# Nanobody variants against a Streptococcus NrdI-like protein

The target was a putative NrdI-like protein from Streptococcus: MITLVFYSLTGQCRRFVDKLGLLDTSIELKSTANYPRMTSPFILLVPSYDDSDVELVDDFLTENVALCQGLLGSGNRNFGPEFCKTARRYAQTYGLPILHEFEFNGTDQDLEYVKGILSHES

The starting nanobody, numbered sequentially along its chain, was: QVQLQESGGGLVQPGGSLRLSCAASGFTFSRATMSWVRQAPGEGREWVSDIFPIIGVTFYADSVKGRFTIARDNVKNTLYLLMDSLKSDDTAVYYCARREWGNGGGNLEGLHWGQGTQVTVSS

In silico complex, binder last:
């Protein structure tokens, strides 16, 4: 199973990961402390915030992009063109695929789809 | 300019097989999520399958699961759909598509479409 790395400022992404049953095996980006360079492939889950609120994630991704296999975005569709703006910015900046986008902490259908992605279903 | 050109369609009997190909250019194929979508006569478009880049995870509509196989060749920039056990309900124009934005798994938003190739399953 591919490693999930996530950031959660308000708890929505953390709740999604908890509902997946993966909270204990996922890496949460919580502080400005140095993170080790990743040594295995991972998928990054990120909410939508202003650029100044995600500098921690920017730093992590800059150091680890070679192992990043894709992005999951959490957002709010009421923001229209700004839906999942942080994940979409990373996709554009680093040439990474967006694998799934969902609102808030996700629906059961979002969980099933993402479980399929993480399990390398063929 | 994204260019997608499908080929390999044709007339086939029920139970038959076809292999569709899609030649891609104008984008970095190896980093793109690619899809097949079909449109039966008089109907809306129906998502058929996705294949993600890099990790290569595949998804299929329930209507084709177990019969169709999506594949990609990143050296030739070519997407394939291998169709087995074809049924009359599979009659449609089949489109290769590149996902520019949005979700996979049945979502048709964010797709850039090719020209299409006709598949007709008739006895």
């Amino acid at each position: 199973m591919i490693t999930l790395v996530f950031y959660s400022l308000t708890g929505q992404c953390r709740r999604f990961v908890d509902k997946l049953g993966l909270l204990d095996t996922s890496i949460e980006l919580k502080s400005t402390a140095n993170y080790p360079r990743m040594t295995s492939p991972f998928i990054l889950l990120v909410p939508s915030y202003d650029d100044s609120d995600v500098e921690l994630v920017d730093d992590f991704l800059t150091e680890n992009v070679a192992l990043c296999q894709g992005l999951l975005g959490s957002g709010n569709r009421n923001f229209g063109p700004e839906f999942c703006k942080t994940a979409r910015r990373y996709a554009q900046t680093y040439g990474l695929p967006i694998l799934h986008e969902f609102e808030f902490n996700g629906t059961d259908q979002d969980l099933e789809y993402v479980k399929g992605i993480l399990s390398h279903e063929s | 300019q994204v260019q997608l050109q499908e080929s390999g369609g044709g007339l086939v009997q029920p139970g038959g097989s076809l292999r569709l190909s899609c030649a891609a250019s104008g984008f970095t194929f190896s980093r793109a999520t690619m899809s097949w979508v079909r449109q039966a006569p008089g109907e809306g478009r129906e998502w058929v399958s996705d294949i993600f880049p890099i990790i290569g995870v595949t998804f299929y509509a329930d209507s084709v699961k177990g019969r169709f196989t999506i594949a990609r060749d990143n050296v030739k920039n070519t997407l394939y759909l291998l169709m087995d056990s074809l049924k009359s309900d599979d009659t449609a124009v089949y489109y290769c598509a590149r996902r520019e934005w949005g979700n996979g798994g049945g979502n048709l938003e964010g797709l850039h479409w090719g020209q299409g190739t006709q598949v007709t399953v008739s006895s």

All structures and binding outcomes here were computed, and none was measured.

## Step 1: Phe52Thr/Gly104Lys

The predicted verdict on Phe52Thr/Gly104Lys was a weaker binder than the starting design, which remained the baseline. The swaps removed an aromatic ring from CDR2 and put a long, charged side chain in place of a flexible CDR3 glycine. Neither design could be placed reliably on the target, so contacts could not explain the loss or assign it to either swap.

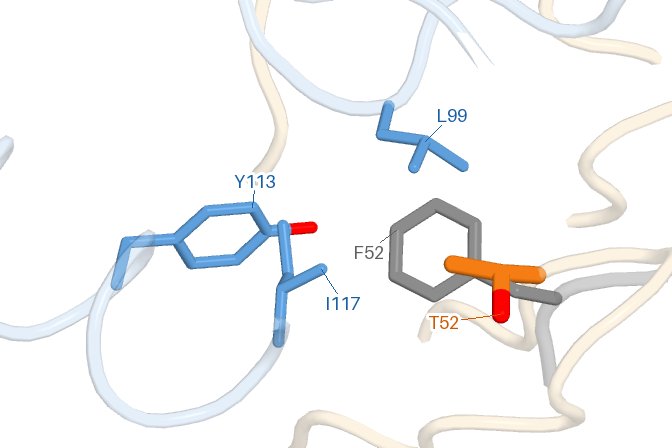
Phe52Thr, with the old side chain in gray, the new one in orange, and target Leu99, Tyr113 and Ile117 in blue. Each close-up shows one of several predicted models, with close polar atoms joined by dashes; some don't hold up in repeat predictions, and the text doesn't count them.

## Step 2: Ile54Val

The Ile54Val variant's affinity was estimated to be lower than the baseline's, and the swap was dropped. Valine kept the branched, hydrophobic character of this CDR2 residue with one carbon fewer. The binding mode was uncertain before and after, leaving the cause open.

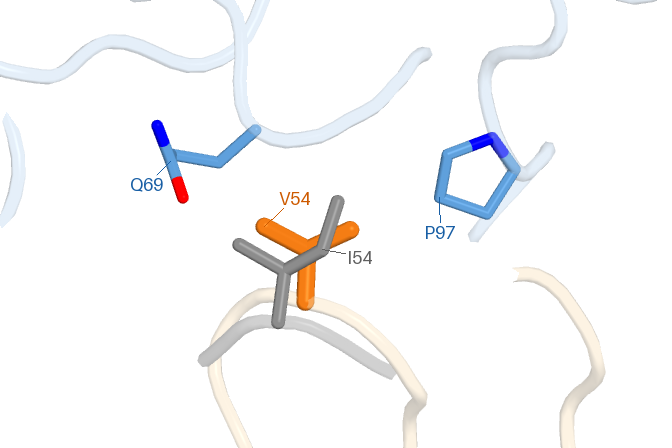
Ile54Val beside target Gln69 and Pro97.

## Step 3: Val57Tyr/Asn103Thr

The takeaway for Val57Tyr/Asn103Thr was that predicted binding deteriorated, so the baseline stood. CDR2 received a bulky ring, while CDR3 traded an amide for a branched alcohol. With no dependable model of either complex, and both swaps made at once, neither could be singled out.

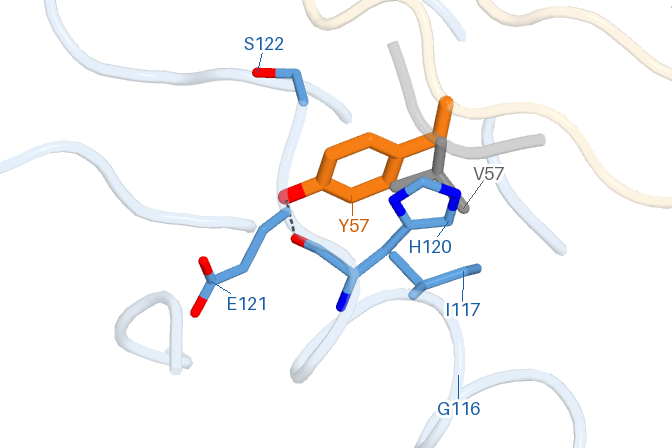
Val57Tyr with target Gly116, Ile117 and His120.

## Step 4: Asn103Gly

The complex bearing Asn103Gly was predicted to be about as tight as the baseline's, and the swap was not kept. This variant did settle into a defined position, with Gly103 in CDR3 just grazing target strand residues His100 and Glu101. A clearer binding mode did not in itself mean better predicted binding.

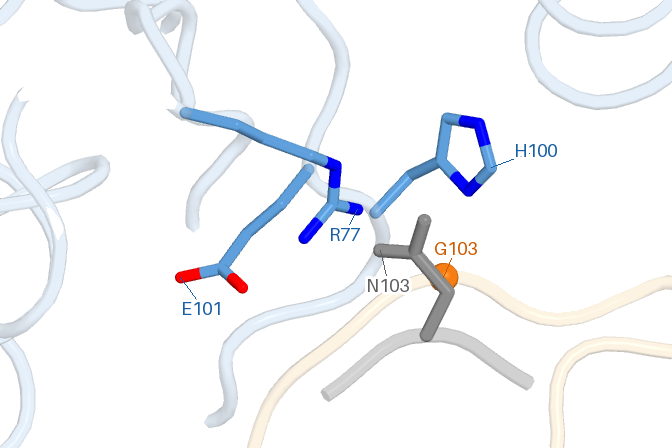
Asn103Gly near target Arg77, His100 and Glu101.

## Step 5: Ile54Leu

With Ile54Leu built in, the nanobody was expected to be an essentially unchanged partner, and the baseline stayed. Leu54 rested against target loop residue Gln69. Leucine matches isoleucine in size and is similarly hydrophobic, which may explain the neutral result.

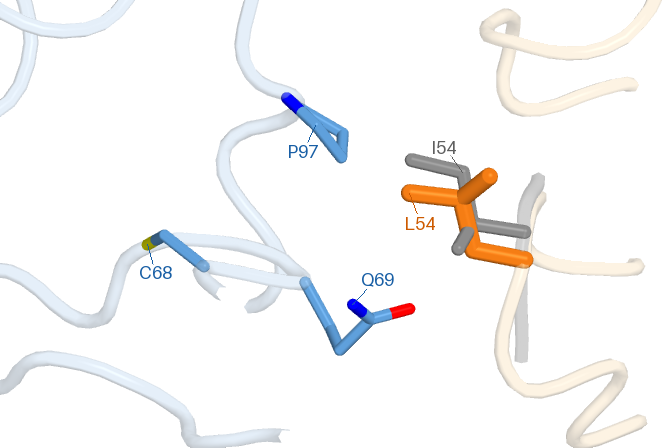
Ile54Leu with target Cys68, Gln69 and Pro97.

## Step 6: Phe52Tyr/Ile54Ser

For Phe52Tyr/Ile54Ser, the computed verdict was an impaired binder, and the pair was discarded. Both swaps made CDR2 more polar, one by adding a hydroxyl to a ring and the other by replacing a hydrocarbon with a small alcohol. Lost hydrophobicity was a possible cause, but there were no trustworthy contacts to support it.

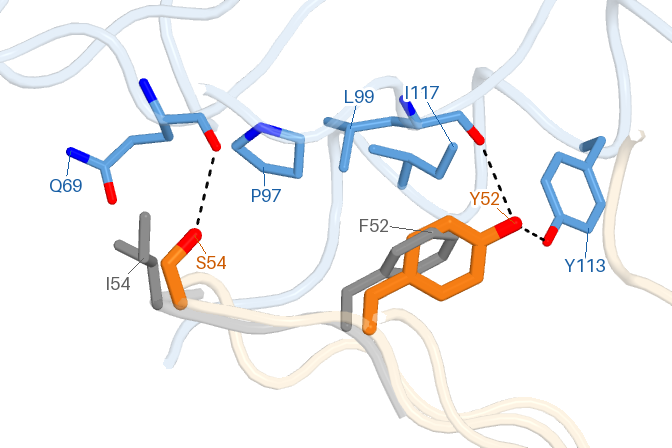
Phe52Tyr/Ile54Ser with target Gln69, Pro97, Leu99, Tyr113 and Ile117.

## Step 7: Val57Ala

The Val57Ala variant's affinity was estimated to be higher than the baseline's, and it became the new baseline. Where the valine design had no reliable placement, Ala57 now lay against target loop residue His120, and the backbone of neighbouring binder Gly56 hydrogen-bonded to the same histidine. A lone methyl group plausibly let CDR2 fit this spot more comfortably than branched valine had.

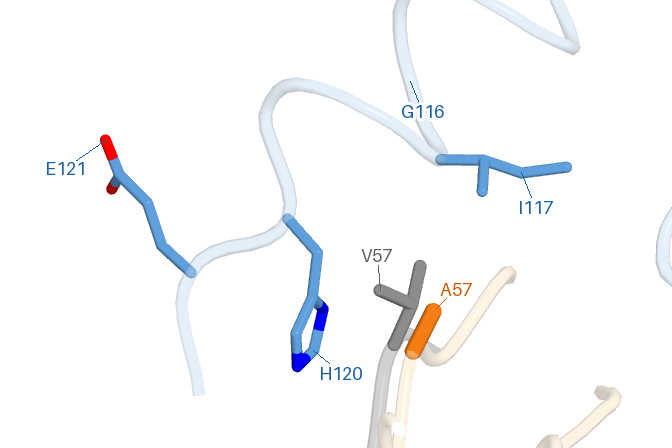
Val57Ala beside target Gly116, Ile117 and His120.

## Step 8: Ile54Val

The upshot of Ile54Val on the Ala57 baseline was that predicted binding deteriorated sharply, and the swap was rejected. Ile54 had leaned on target Gln69 and Pro97, whereas the valine variant could no longer be positioned with confidence. In this background, isoleucine's extra reach may have helped to seat CDR2.

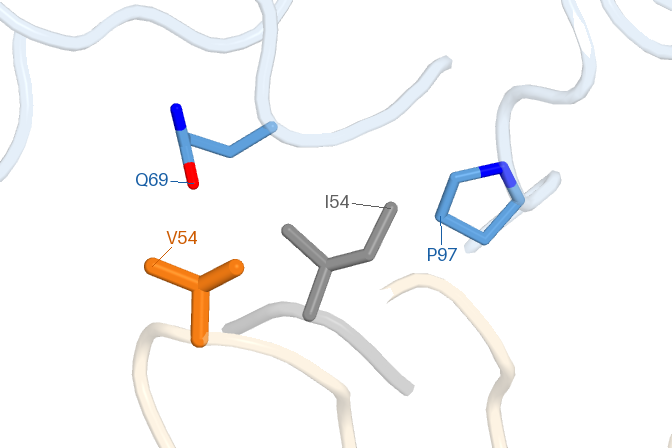
Ile54Val with target Gln69 and Pro97.

## Step 9: Ala57Val/Asn103Pro

The complex bearing Ala57Val/Asn103Pro was modelled as looser than the baseline's, so neither swap was kept. Ala57 had contacted target His120, while Asn103 had lain along target His100 and Glu101 and hydrogen-bonded to the Glu101 backbone. The variant's placement was uncertain. Restoring valine undid the gain of step 7 and could have been enough to cause the loss, so proline's own effect was unresolved.

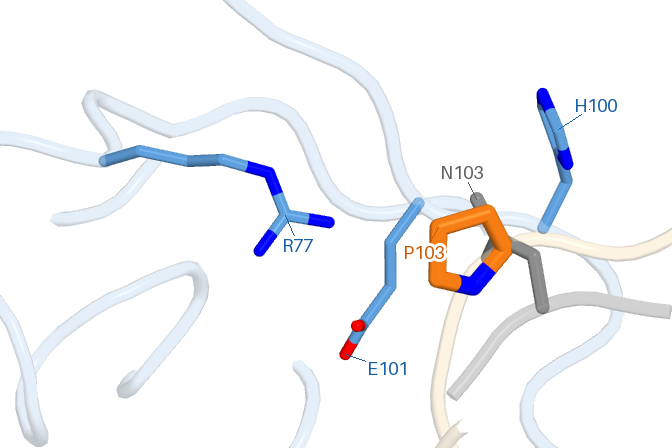
Asn103Pro near target Arg77, His100 and Glu101.

## Step 10: Gly56Asp

With Gly56Asp engineered in, the nanobody was predicted to be a far looser partner, and glycine was retained. Gly56 in CDR2 had offered a backbone hydrogen bond to target His120, and the aspartate variant had no well-defined binding mode. Such a close backbone approach may leave little room for a charged side chain, or may need a conformation that glycine adopts most easily.

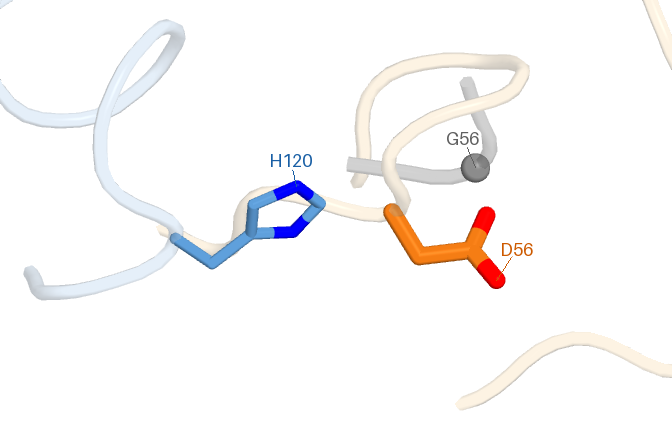
Gly56Asp beside target His120.

## Step 11: Asn103Gly

On the Ala57 baseline, the predicted verdict for Asn103Gly was a poorer binder, and it was set aside. Asparagine's packing against target His100 and Glu101 dwindled to a glancing touch, and its hydrogen bond to the Glu101 backbone disappeared.

The nanobody also shifted. Binder Asp50 gained a hydrogen bond to target Tyr113, binder Phe52 reached target Ile117, and the backbone of binder Gly102 bonded to target Glu101. Meanwhile, binder Ile54 and Ile55 came away from target Pro97 and Leu99, respectively. The new contacts apparently did not repay the losses.

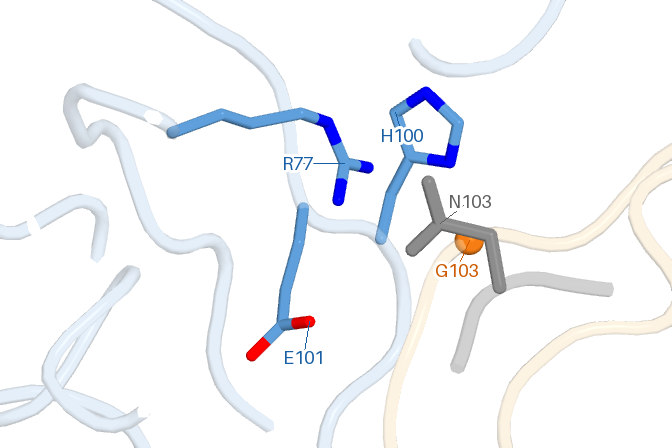
Asn103Gly with target Arg77, His100 and Glu101.

## Step 12: Asn103Ser

The Asn103Ser variant's affinity was estimated to fall below the baseline's, so asparagine stayed. Serine preserved the hydrogen bond to the target Glu101 backbone but not the packing against His100 and Glu101. Binder Asp50, Phe52 and Trp101 gained contacts with target Tyr113, Ile117 and Arg88, respectively, while binder Ile54 and Ile55 again left target Pro97 and Leu99. Keeping that hydrogen bond was evidently not enough to match asparagine here.

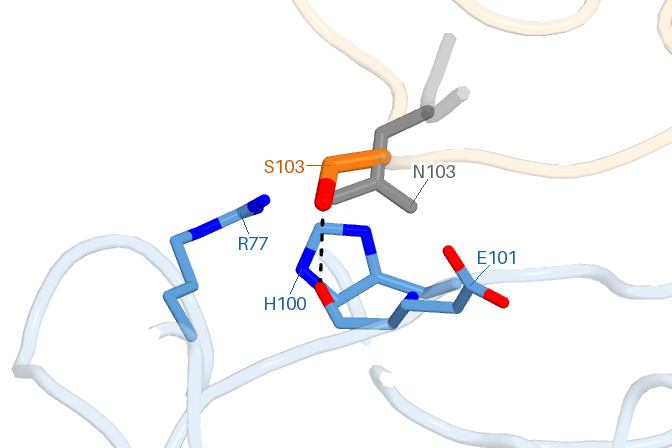
Asn103Ser near target Arg77, His100 and Glu101.

## Step 13: Arg31His/Asn103Ser

The takeaway for Arg31His/Asn103Ser was a steep fall in predicted binding, and the baseline held. Arg31 in CDR1 had hydrogen-bonded to the backbone of target Gly95, and Asn103 had engaged target His100 and Glu101. The variant could not be placed reliably. Since Asn103Ser alone had cost less, histidine probably added to the damage, perhaps because it was too short to reach Gly95.

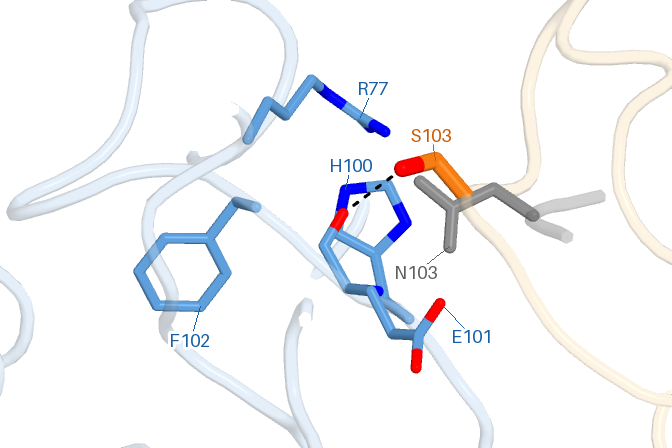
Asn103Ser with target Arg77, His100, Glu101 and Phe102.

## Step 14: Phe52Leu

The complex bearing Phe52Leu was predicted to be much tighter than the baseline's, and the swap was carried forward alongside Ala57. Phe52 had sat against target Leu99 and Tyr113, whereas Leu52 nestled against Leu99 and the helix residue Ile117.

Nearby, binder Asp50 gained a hydrogen bond to target Tyr113, and binder Pro53 took over from Ile55 in contacting target Leu99. In CDR3, Trp101 met target Arg88. A smaller, more flexible side chain that was still hydrophobic seemed to fit between the target's loop and helix better than a flat ring.

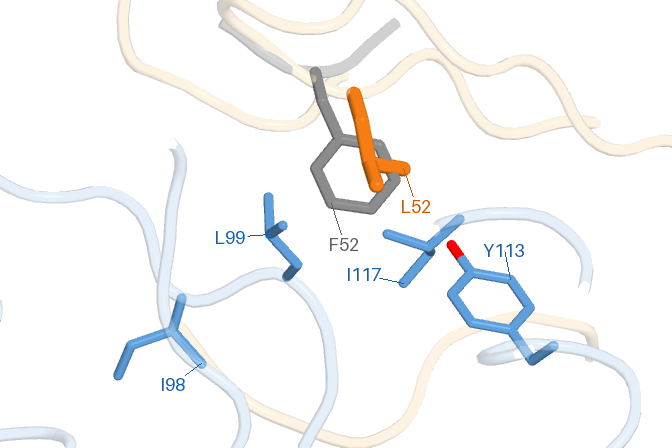
Phe52Leu among target Ile98, Leu99, Tyr113 and Ile117.

## Step 15: Ile54Val/Asn103Pro

With Ile54Val/Asn103Pro added, the nanobody was expected to be a tighter partner, and this variant became the baseline. Val54 kept isoleucine's contact with target Pro97. Asn103 had packed against target His100 and hydrogen-bonded to His100, Asp110 and the Glu101 backbone, but Pro103 only brushed these residues. Binder Gly102 lost a backbone-to-backbone bond with target Glu101, and binder Trp101 moved from target Arg88 to Phe83.

The lost hydrogen bonds made the gain hard to explain from contacts alone. Proline may have stiffened CDR3 in a shape that favored the aromatic pairing, but neither swap was tested alone on this baseline. Both had appeared in losing variants that carried Phe52, suggesting that their effects depended on the surrounding sequence.

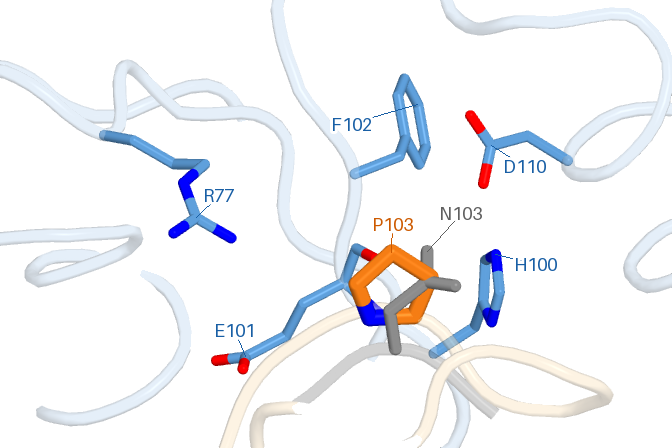
Asn103Pro with target Arg77, His100, Glu101 and Asp110.

## Step 16: Ala57His

The computed verdict on Ala57His was a severely impaired binder, and alanine was kept. Ala57 had simply rested on target His120. His57 contacted target Ser119 and His120 and hydrogen-bonded to the backbones of Gly116, Ile117 and Ser119.

Around it, binder Ile55 lost its backbone hydrogen bond to target His120 and met target Ile2 and Gln69 instead. Binder Val54 left target Pro97, and binder Trp101 returned from target Phe83 to Arg88. The larger side chain appeared to win its own bonds at the cost of unseating other parts of the interface.

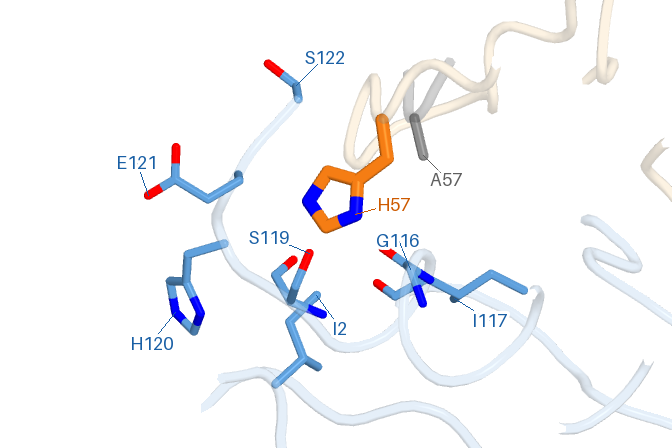
Ala57His with target Gly116, Ile117, Ser119 and His120.

## Phe52Leu/Ile54Val/Val57Ala/Asn103Pro

The best design overall came from step 15 and was predicted to bind far better than the start: QVQLQESGGGLVQPGGSLRLSCAASGFTFSRATMSWVRQAPGEGREWVSDILPVIGATFYADSVKGRFTIARDNVKNTLYLLMDSLKSDDTAVYYCARREWGPGGGNLEGLHWGQGTQVTVSS

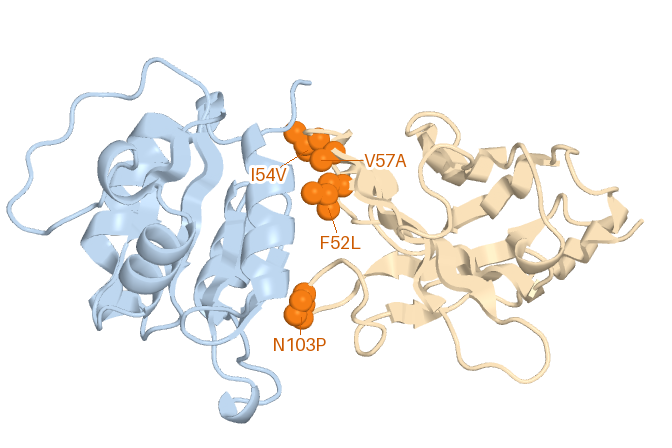
The whole final complex, with the target in pale blue, the binder in pale orange and the side chains that differ from the start as orange spheres.

## What the target wants from a binder

The predictions favored a compact, hydrophobic CDR2. Binder Leu52, Pro53, Val54 and Phe59 together covered target Pro97, Leu99, Tyr113, Gly116 and Ile117. The clearest preferences were leucine over phenylalanine at binder position 52 and a small alanine at 57, against target His120. Position 54 was aliphatic in every favored design, though valine succeeded only alongside Leu52 and Pro103.

Polar contacts framed this patch: binder Arg31 bonded to the target Gly95 backbone, binder Asp50 to target Tyr113, and the binder Ile55 backbone to target His120. In CDR3, Trp101 lay against target Arg77 and Phe83, and Glu109 formed a salt bridge with that arginine. The backbones of binder Gly102 and Gly104, flanking Pro103, bonded to target Glu101 and His100, respectively.

In the binder, the predictions disfavored larger side chains at 57, aspartate at 56 and, once Ala57 was present, glycine or serine at 103. Polar swaps at 52 or 54, histidine at 31 and lysine at 104 also appeared in poorer variants, though only in pairs. Overall fit seemed to matter more than added hydrogen bonds.